# Fitting a nanobody to a helical face of merozoite surface protein 1

A helical surface rich in lysine, arginine and glutamate poses a chemical problem: a binder must reach the scattered nonpolar side chains without stranding charged groups away from water. Here a nanobody faced such a surface, on a target designated merozoite surface protein 1 from Streptococcus. All structures and binding effects described below were computed, not measured.

Target sequence: MSKASQQAAIRSQISAAQSKKEEYFKKAREVKKIYEELRTIKGEFVKQKNSLESNKNEHDDSWTGNLHSTKFVTPAEDLIENFDASIKAMNENIDKLLNKINEYENKAMEQDGVIGQLGILLNNISGWIEGLVN

Starting nanobody: QVQLVESGGGLVQPRGSLRLSCAASGFRLSKISMSWYRQAPGKEREMVSTISKDGDKTNYSDSVKGRFTISRDNAKNTVYLHMNSLKPEDTAVYYCNAGFIGLLPWGQGTQVTVSS

Co-folded model of the target and the binder:
């Protein structure tokens, strides 16, 4: 295989690794969109929970006894527990999304190692970096 | 409520040094890599340095390699950028963010100005 043919093959492999890096970052950005949507939804649930807690506390100031507890406090506490359960589940899913983003980003950055090694090989064949650089 | 706060910028003479800090609240930085960016007037924001979540791998742009050092203190939930041998070309607003693609709301940044 000629020197020129070897150089062309190495440049093609560098280009392929750069494309694979871009593909992994594209996947990370796709997961980021889902992550951002979930963060927004979680924020709305926290806001609604806080509003419910505020309303419950106002009625506690106005009422006493078993009737108040049965009609206002206990149903409000059940709703607050449901919000808390949903927020906890969202936090667990957010952690999974962050782990997936980290995984894709790490795979993208592994391609820089491949590109670097191919660049050294190309330099040794061509004297390219010694004659340049940069 | 996630917030990033950059600090430590200022006016410095050429060849001077600065240490920038990035403190996070509402998010644990240990879960992901962290990056420093900068934006000079009239230019797009560019990545300057990255550090892995464990701190064992760092990367630098060619323009700052050998002059800047990124570090992290996960116990303090903080990332640092130690800048040495500063040049007028380093003048910019500096920002931090999570990941390589920017996962958190951007802070206000911290202005670094290197005179003449």
């Amino acid at each position: 295989m000629s020197k020129a043919s070897q150089q062309a093959a190495i440049r093609s492999q560098i280009s392929a690794a750069q494309s694979k890096k871009e593909e992994y970052f594209k996947k990370a950005r796709e997961v980021k969109k889902i992550y951002e949507e979930l963060r927004t939804i979680k924020g709305e649930f926290v806001k609604q929970k806080n509003s419910l807690e505020s309303n419950k506390n106002e009625h506690d100031d106005s009422w006493t006894g078993n009737l108040h507890s049965t009609k206002f406090v206990t149903p409000a506490e059940d709703l607050i527990e449901n919000f808390d359960a949903s927020i906890k589940a969202m936090n667990e899913n957010i952690d999974k999304l962050l782990n997936k983003i980290n995984e894709y980003e790490n795979k993208a950055m592994e391609q820089d190692g491949v590109i670097g090694q191919l660049g050294i090989l190309l330099n040794n064949i061509s004297g390219w970096i010694e004659g340049l650089v940069n | 409520q996630v917030q990033l706060v950059e600090s430590g910028g200022g006016l410095v003479q050429p060849r001077g040094s600065l240490r920038l800090s990035c403190a996070a609240s509402g998010f644990r930085l240990s879960k992901i890599s962290m990056s420093w960016y900068r934006q000079a007037p009239g230019k797009e924001r560019e990545m300057v340095s990255t550090i892995s979540k464990d701190g064992d791998k760092t990367n630098y742009s060619d323009s700052v390699k050998g002059r800047f050092t990124i570090s992290r203190d996960n116990a303090k939930n903080t990332v640092y950028l130690h800048m040495n041998s500063l040049k007028p070309e380093d003048t910019a607003v500096y920002y931090c963010n999570a990941g390589f693609i920017g996962l958190l709301p951007w802070g206000q940044g911290t202005q670094v100005t290197v005179s003449s």

Residues are numbered sequentially along each chain, not by an antibody convention. Each step mutated the baseline, the best design up to that point.

## The CDR1 and CDR3 loops

Step 1 changed F to M at position 27, in CDR1, and P to S at position 105, in CDR3. The phenylalanine had rested against target L98, while the proline grazed target R39. The binder bearing both mutations was predicted to underperform the baseline by a wide margin. No reliable bound arrangement emerged. Losing either the aromatic ring or the proline's rigidity could have been responsible.

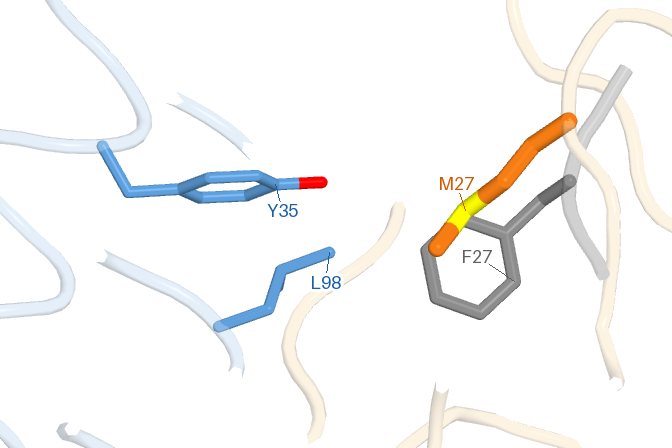
F to M at position 27 near target Y35 and L98, with the old side chain gray, the new one orange and target residues blue. Throughout, dashed lines are the polar contacts of just the one model drawn; the description keeps to bonds found in a majority of the models.

Step 2 changed I to L at position 32, in CDR1, and I to V at position 101, in CDR3. Binder I32 had brushed target L98, I101, N102 and E105. Binder I101 had packed against target F25, A28, R29 and K32, its backbone hydrogen bonding to that lysine. With these mutations, the predicted hold on the target loosened sharply, and the binder could not be placed with confidence. Valine may have underfilled the space, although the leucine could also have contributed.

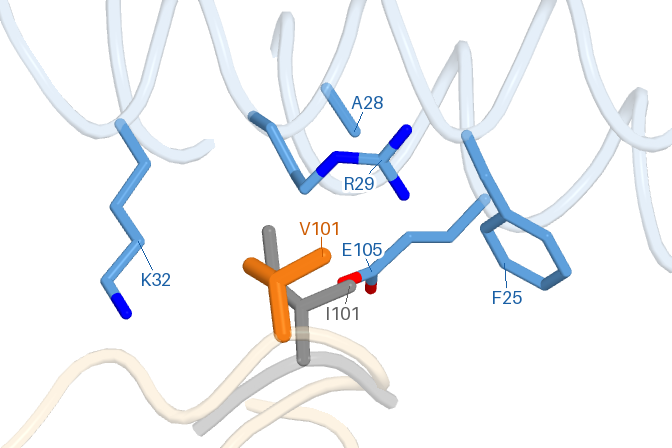
I to V at position 101, with target F25, A28, R29, K32 and E105.

Step 3 changed L to I at position 103, in CDR3, where leucine had lain against target K32 and I101. The mutant was expected to bind more avidly and became the baseline. Isoleucine kept both contacts, reached target Y35 and made a backbone hydrogen bond to target R39, while binder L104 also settled against Y35. Branching closer to the backbone probably favored a loop shape that suited this helix.

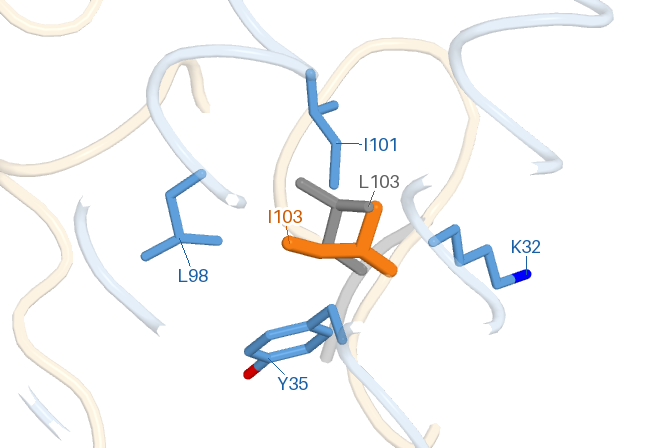
L to I at position 103, with target K32, Y35, L98 and I101.

## The flanks of the contact

Step 4 changed S to Y at position 33, in CDR1, where serine had only skimmed target N102 and E105. Predicted binding deteriorated greatly. The tyrosine packed against target N102, binder I32 met target L98, and binder K53 hydrogen bonded to target N99. However, binder I103 lost its packing with target K32 and its bond to R39. In this background, accommodating the ring apparently came at the expense of CDR3.

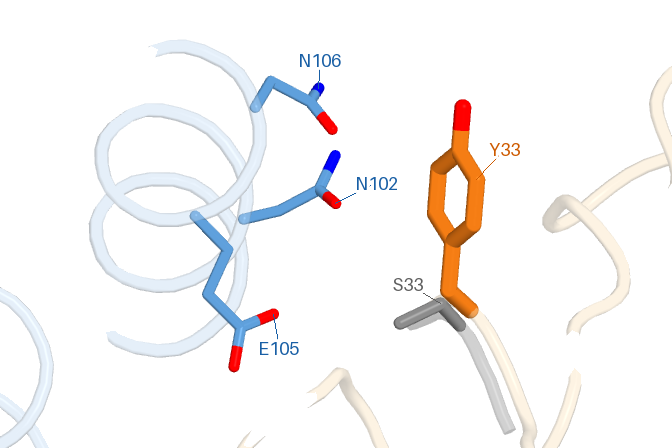
S to Y at position 33, with target N102, E105 and N106.

Step 5 combined I to L at position 32 with G to Y at position 99, in CDR3. The isoleucine now lay against target I101, and the glycine was at the fringe of target E105. Modelling suggested far poorer binding and gave no dependable complex. A tyrosine may have crowded the base of the loop, but its effect could not be separated from the leucine's.

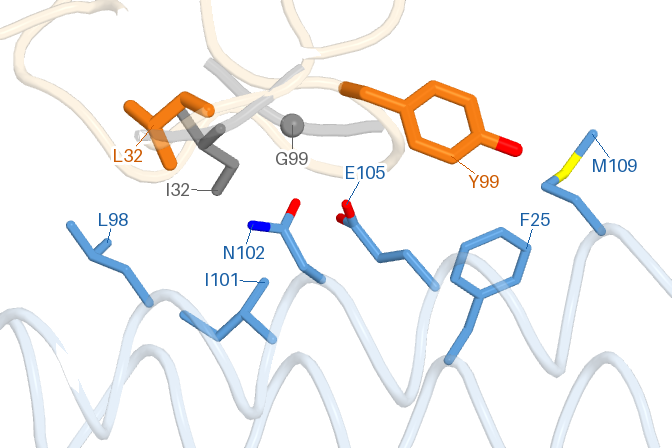
G to Y at position 99 and I to L at position 32, laid onto the earlier pose, with target F25, L98, I101, N102, E105 and M109.

Step 6 changed L to V at position 104, the CDR3 residue leaning on target Y35. This yielded a binder predicted to grip much less firmly. Valine scarcely reached target Y35 and R39, and binder F27 and K31 both lost their packing with target L98. The longer leucine seemingly helped to seat CDR1 as well as its own loop.

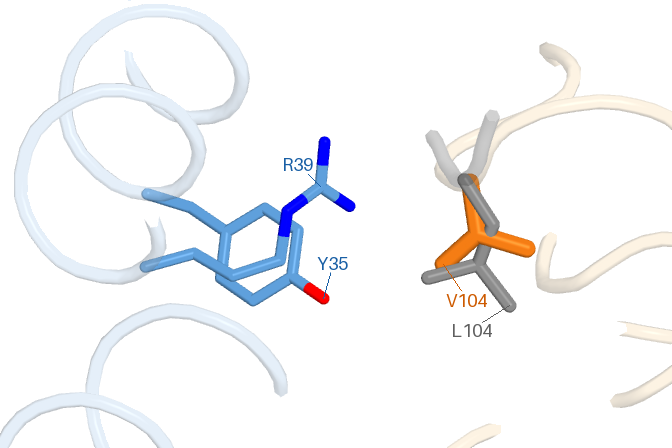
L to V at position 104, with target Y35 and R39.

Step 7 changed G to K at position 102, in CDR3, whose backbone had hydrogen bonded to target K32. The mutant was predicted to fall far short of the baseline, with no credible docking arrangement. The loop may have needed a backbone geometry that glycine adopts most easily, and a positive charge near target K32 could have added to the cost.

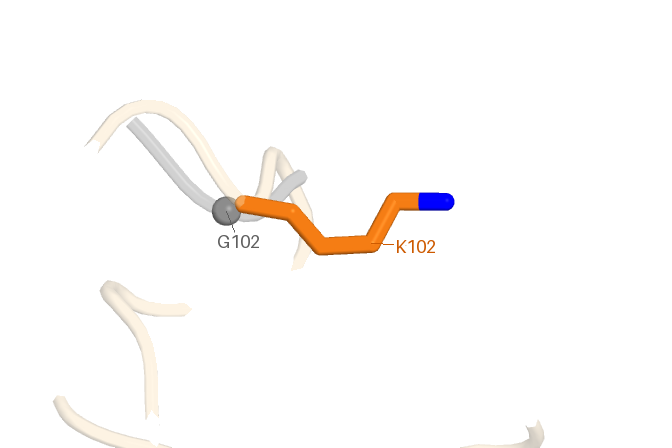
G to K at position 102, laid onto the earlier pose, with no target residue close enough to be drawn.

## CDR2 and the nonpolar side chains of CDR3

Step 8 changed K to L at position 53, in CDR2, and F to I at position 100, in CDR3. The lysine had lightly touched target N99 and N102. The phenylalanine had packed against target F25, E105 and M109, with a backbone hydrogen bond to E105. The computed hold tightened, and both mutations entered the baseline. Binder I100 retained all the ring's partners, while L53 merely grazed target N102. A compact side chain may have fitted better at position 100, but this step did not isolate it.

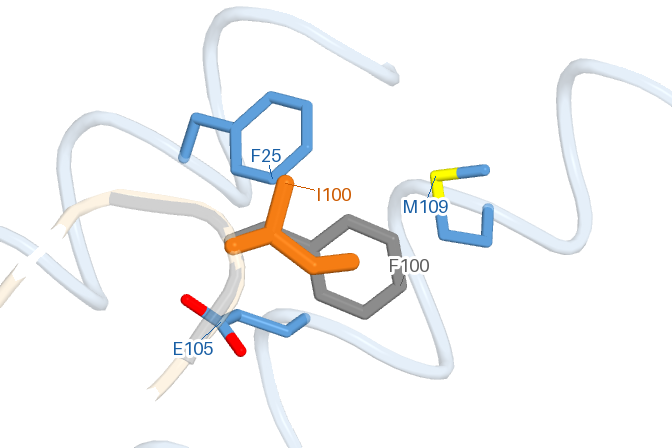
F to I at position 100, with target F25, E105 and M109.

Step 9 paired I to L at position 32 with L to M at position 104. The old residues had packed against target I101 and N102, and against target Y35, respectively. The mutant was expected to bind less avidly. Methionine still covered target Y35, but binder L32 only brushed target L98. Binder F27 lost target L98, binder K31 lost a backbone bond to target N102, and binder I103 lost target K32. Either mutation might have unsettled the two loops.

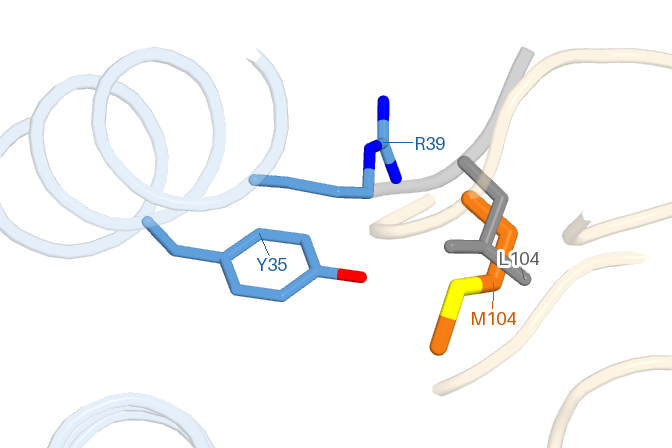
L to M at position 104, with target Y35 and R39.

Step 10 changed I to G at position 32 and I to L at position 103. The first isoleucine had met target I101 and N102, and the second target K32, Y35 and I101. Predicted binding declined. The binder shifted, and the glycine made no lasting contact. Binder L103 bonded to target R39 through its backbone but no longer packed against Y35. Binder L104 also left Y35, and binder P105 left R39. The loss of Y35 mirrored step 3, although the missing side chain at position 32 may have mattered too.

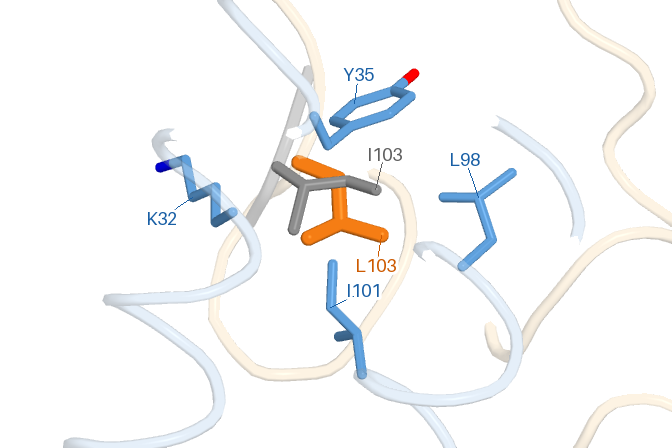
I to L at position 103, with target K32, Y35, L98 and I101.

Step 11 changed I to L at position 100, which sat against target F25, E105 and M109. The calculation suggested much poorer binding. Leucine kept the same partners and the backbone bond to E105, so the contacts did not explain the loss. Isoleucine's branching may have held the loop in a more suitable shape.

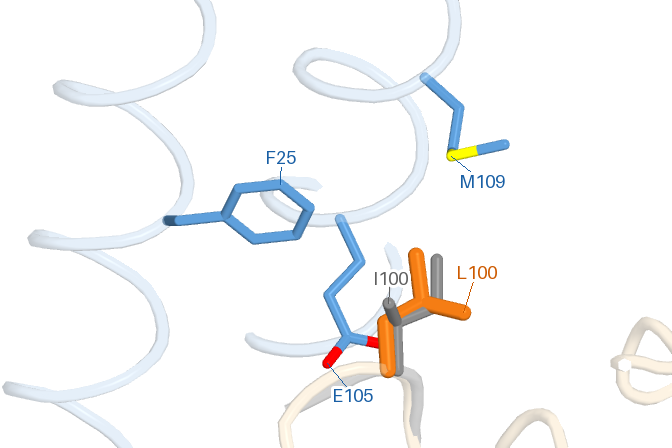
I to L at position 100, with target F25, E105 and M109.

## Around target N102, E105 and M109

Step 12 changed N to Q at position 59, in CDR2, and G to Q at position 99. These residues had made glancing contact with target M109 and E105, respectively. The resulting binder was predicted to grip far less firmly and found no convincing position on the target. As in step 5, a side chain at position 99 may have lacked room, though again it was not tested alone.

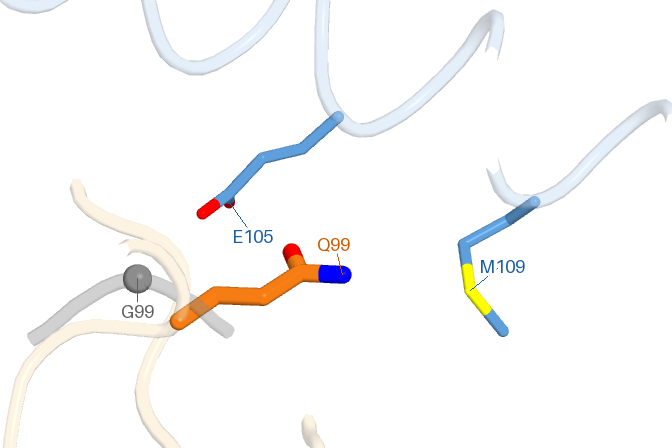
G to Q at position 99, laid onto the earlier pose, with target E105 and M109.

Step 13 changed L to E at position 53, at the edge of target N102, and G to E at position 99, beside target E105. This binder was predicted to underperform the baseline severely, and its placement was uncertain. Repulsion from target E105 was plausible, but crowding would also account for the uncharged replacements of binder G99 faring badly.

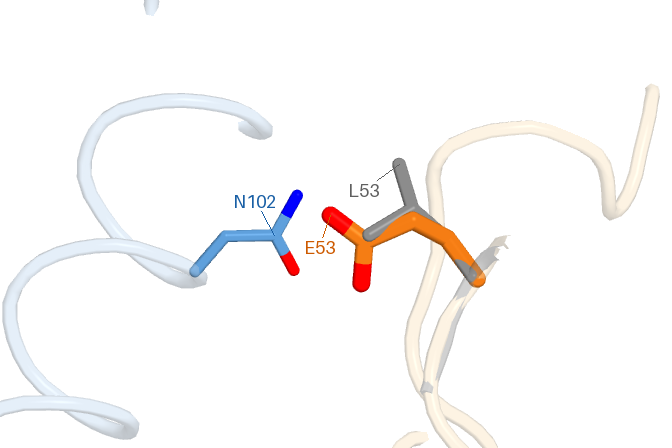
L to E at position 53, laid onto the earlier pose, with target N102.

Step 14 changed S to Y at position 33 and L to K at position 53. The serine had brushed target N102 and E105, and the leucine target N102. The predicted hold tightened, giving a new baseline. Tyrosine packed against target E105 and N106 and hydrogen bonded to N106, while the restored lysine stayed peripheral. Binder N59 gained packing with target M109. These gains apparently outweighed the lost contacts of binder K31 and I32 with target N102, and of binder P105 with target R39.

This design differed from the step 4 mutant only in having isoleucine instead of phenylalanine at position 100. The smaller residue probably allowed the tyrosine to settle along the same helix without disturbing CDR3.

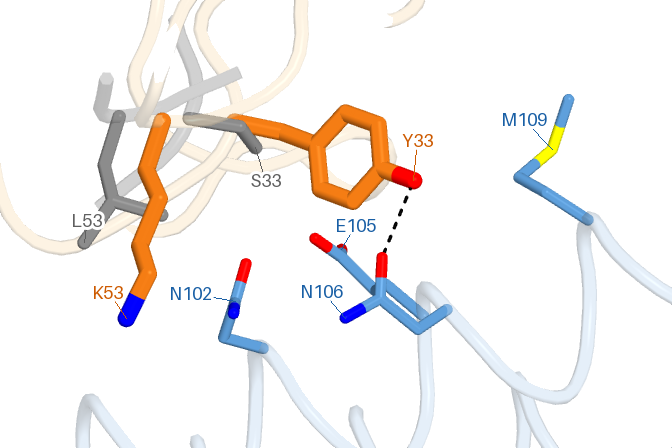
S to Y at position 33 and L to K at position 53, with target N102, E105, N106 and M109.

Step 15 changed I to L at position 100 and I to S at position 101. The first residue had packed against target F25, E105 and M109, and the second against target F25, A28, R29 and K32. Both had backbone bonds to target E105. The mutant was expected to bind far less avidly, and no trustworthy complex was obtained. Leucine had already proved costly alone, and serine probably compounded the loss by removing nonpolar surface.

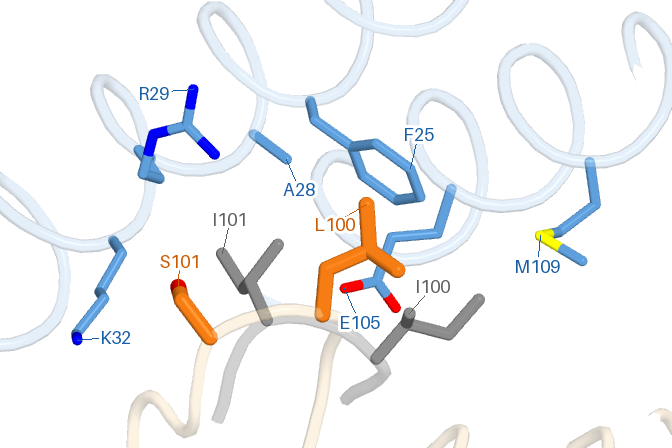
I to L at position 100 and I to S at position 101, laid onto the earlier pose, with target F25, A28, R29, K32, E105 and M109.

## The assembled interface

The best design came from step 14 and carried S to Y at position 33, F to I at position 100 and L to I at position 103. It had a confidently modelled interface and was predicted to bind far better than the starting nanobody.

Final nanobody: QVQLVESGGGLVQPRGSLRLSCAASGFRLSKIYMSWYRQAPGKEREMVSTISKDGDKTNYSDSVKGRFTISRDNAKNTVYLHMNSLKPEDTAVYYCNAGIIGILPWGQGTQVTVSS

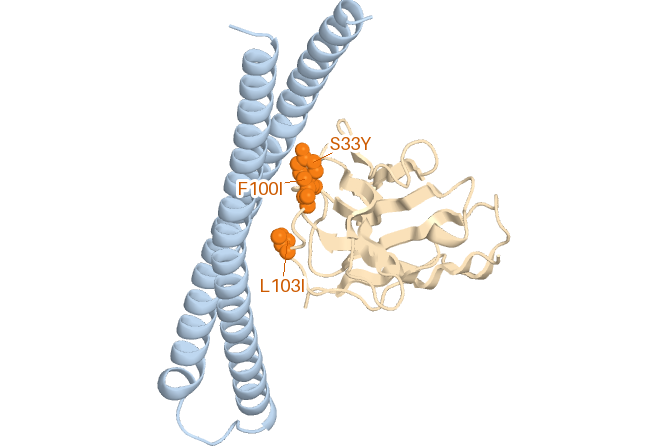
The whole final complex, with the target pale blue, the binder pale orange and side chains that differ from the start as orange spheres.

The predictions favored a branched, nonpolar CDR3. Binder I100 and I101 covered the patch around target F25, with both backbones bonded to target E105. Binder G102 bonded to target K32, and binder I103 and L104 covered target Y35. In CDR1, binder F27 and I32 met target L98 and I101, respectively, and binder K31 formed a salt bridge with target D95. Tyrosine at position 33 supplied packing and a hydrogen bond at target N106, but was favored only alongside isoleucine at position 100.

The predictions argued against leucine at positions 100 and 103, valine at 104 and lysine at 102. Replacing binder G99 or I32, or shortening binder I101, also looked unfavorable, although these were tried only with other mutations. On this surface, the modelled fit depended on side-chain shape as well as hydrophobicity.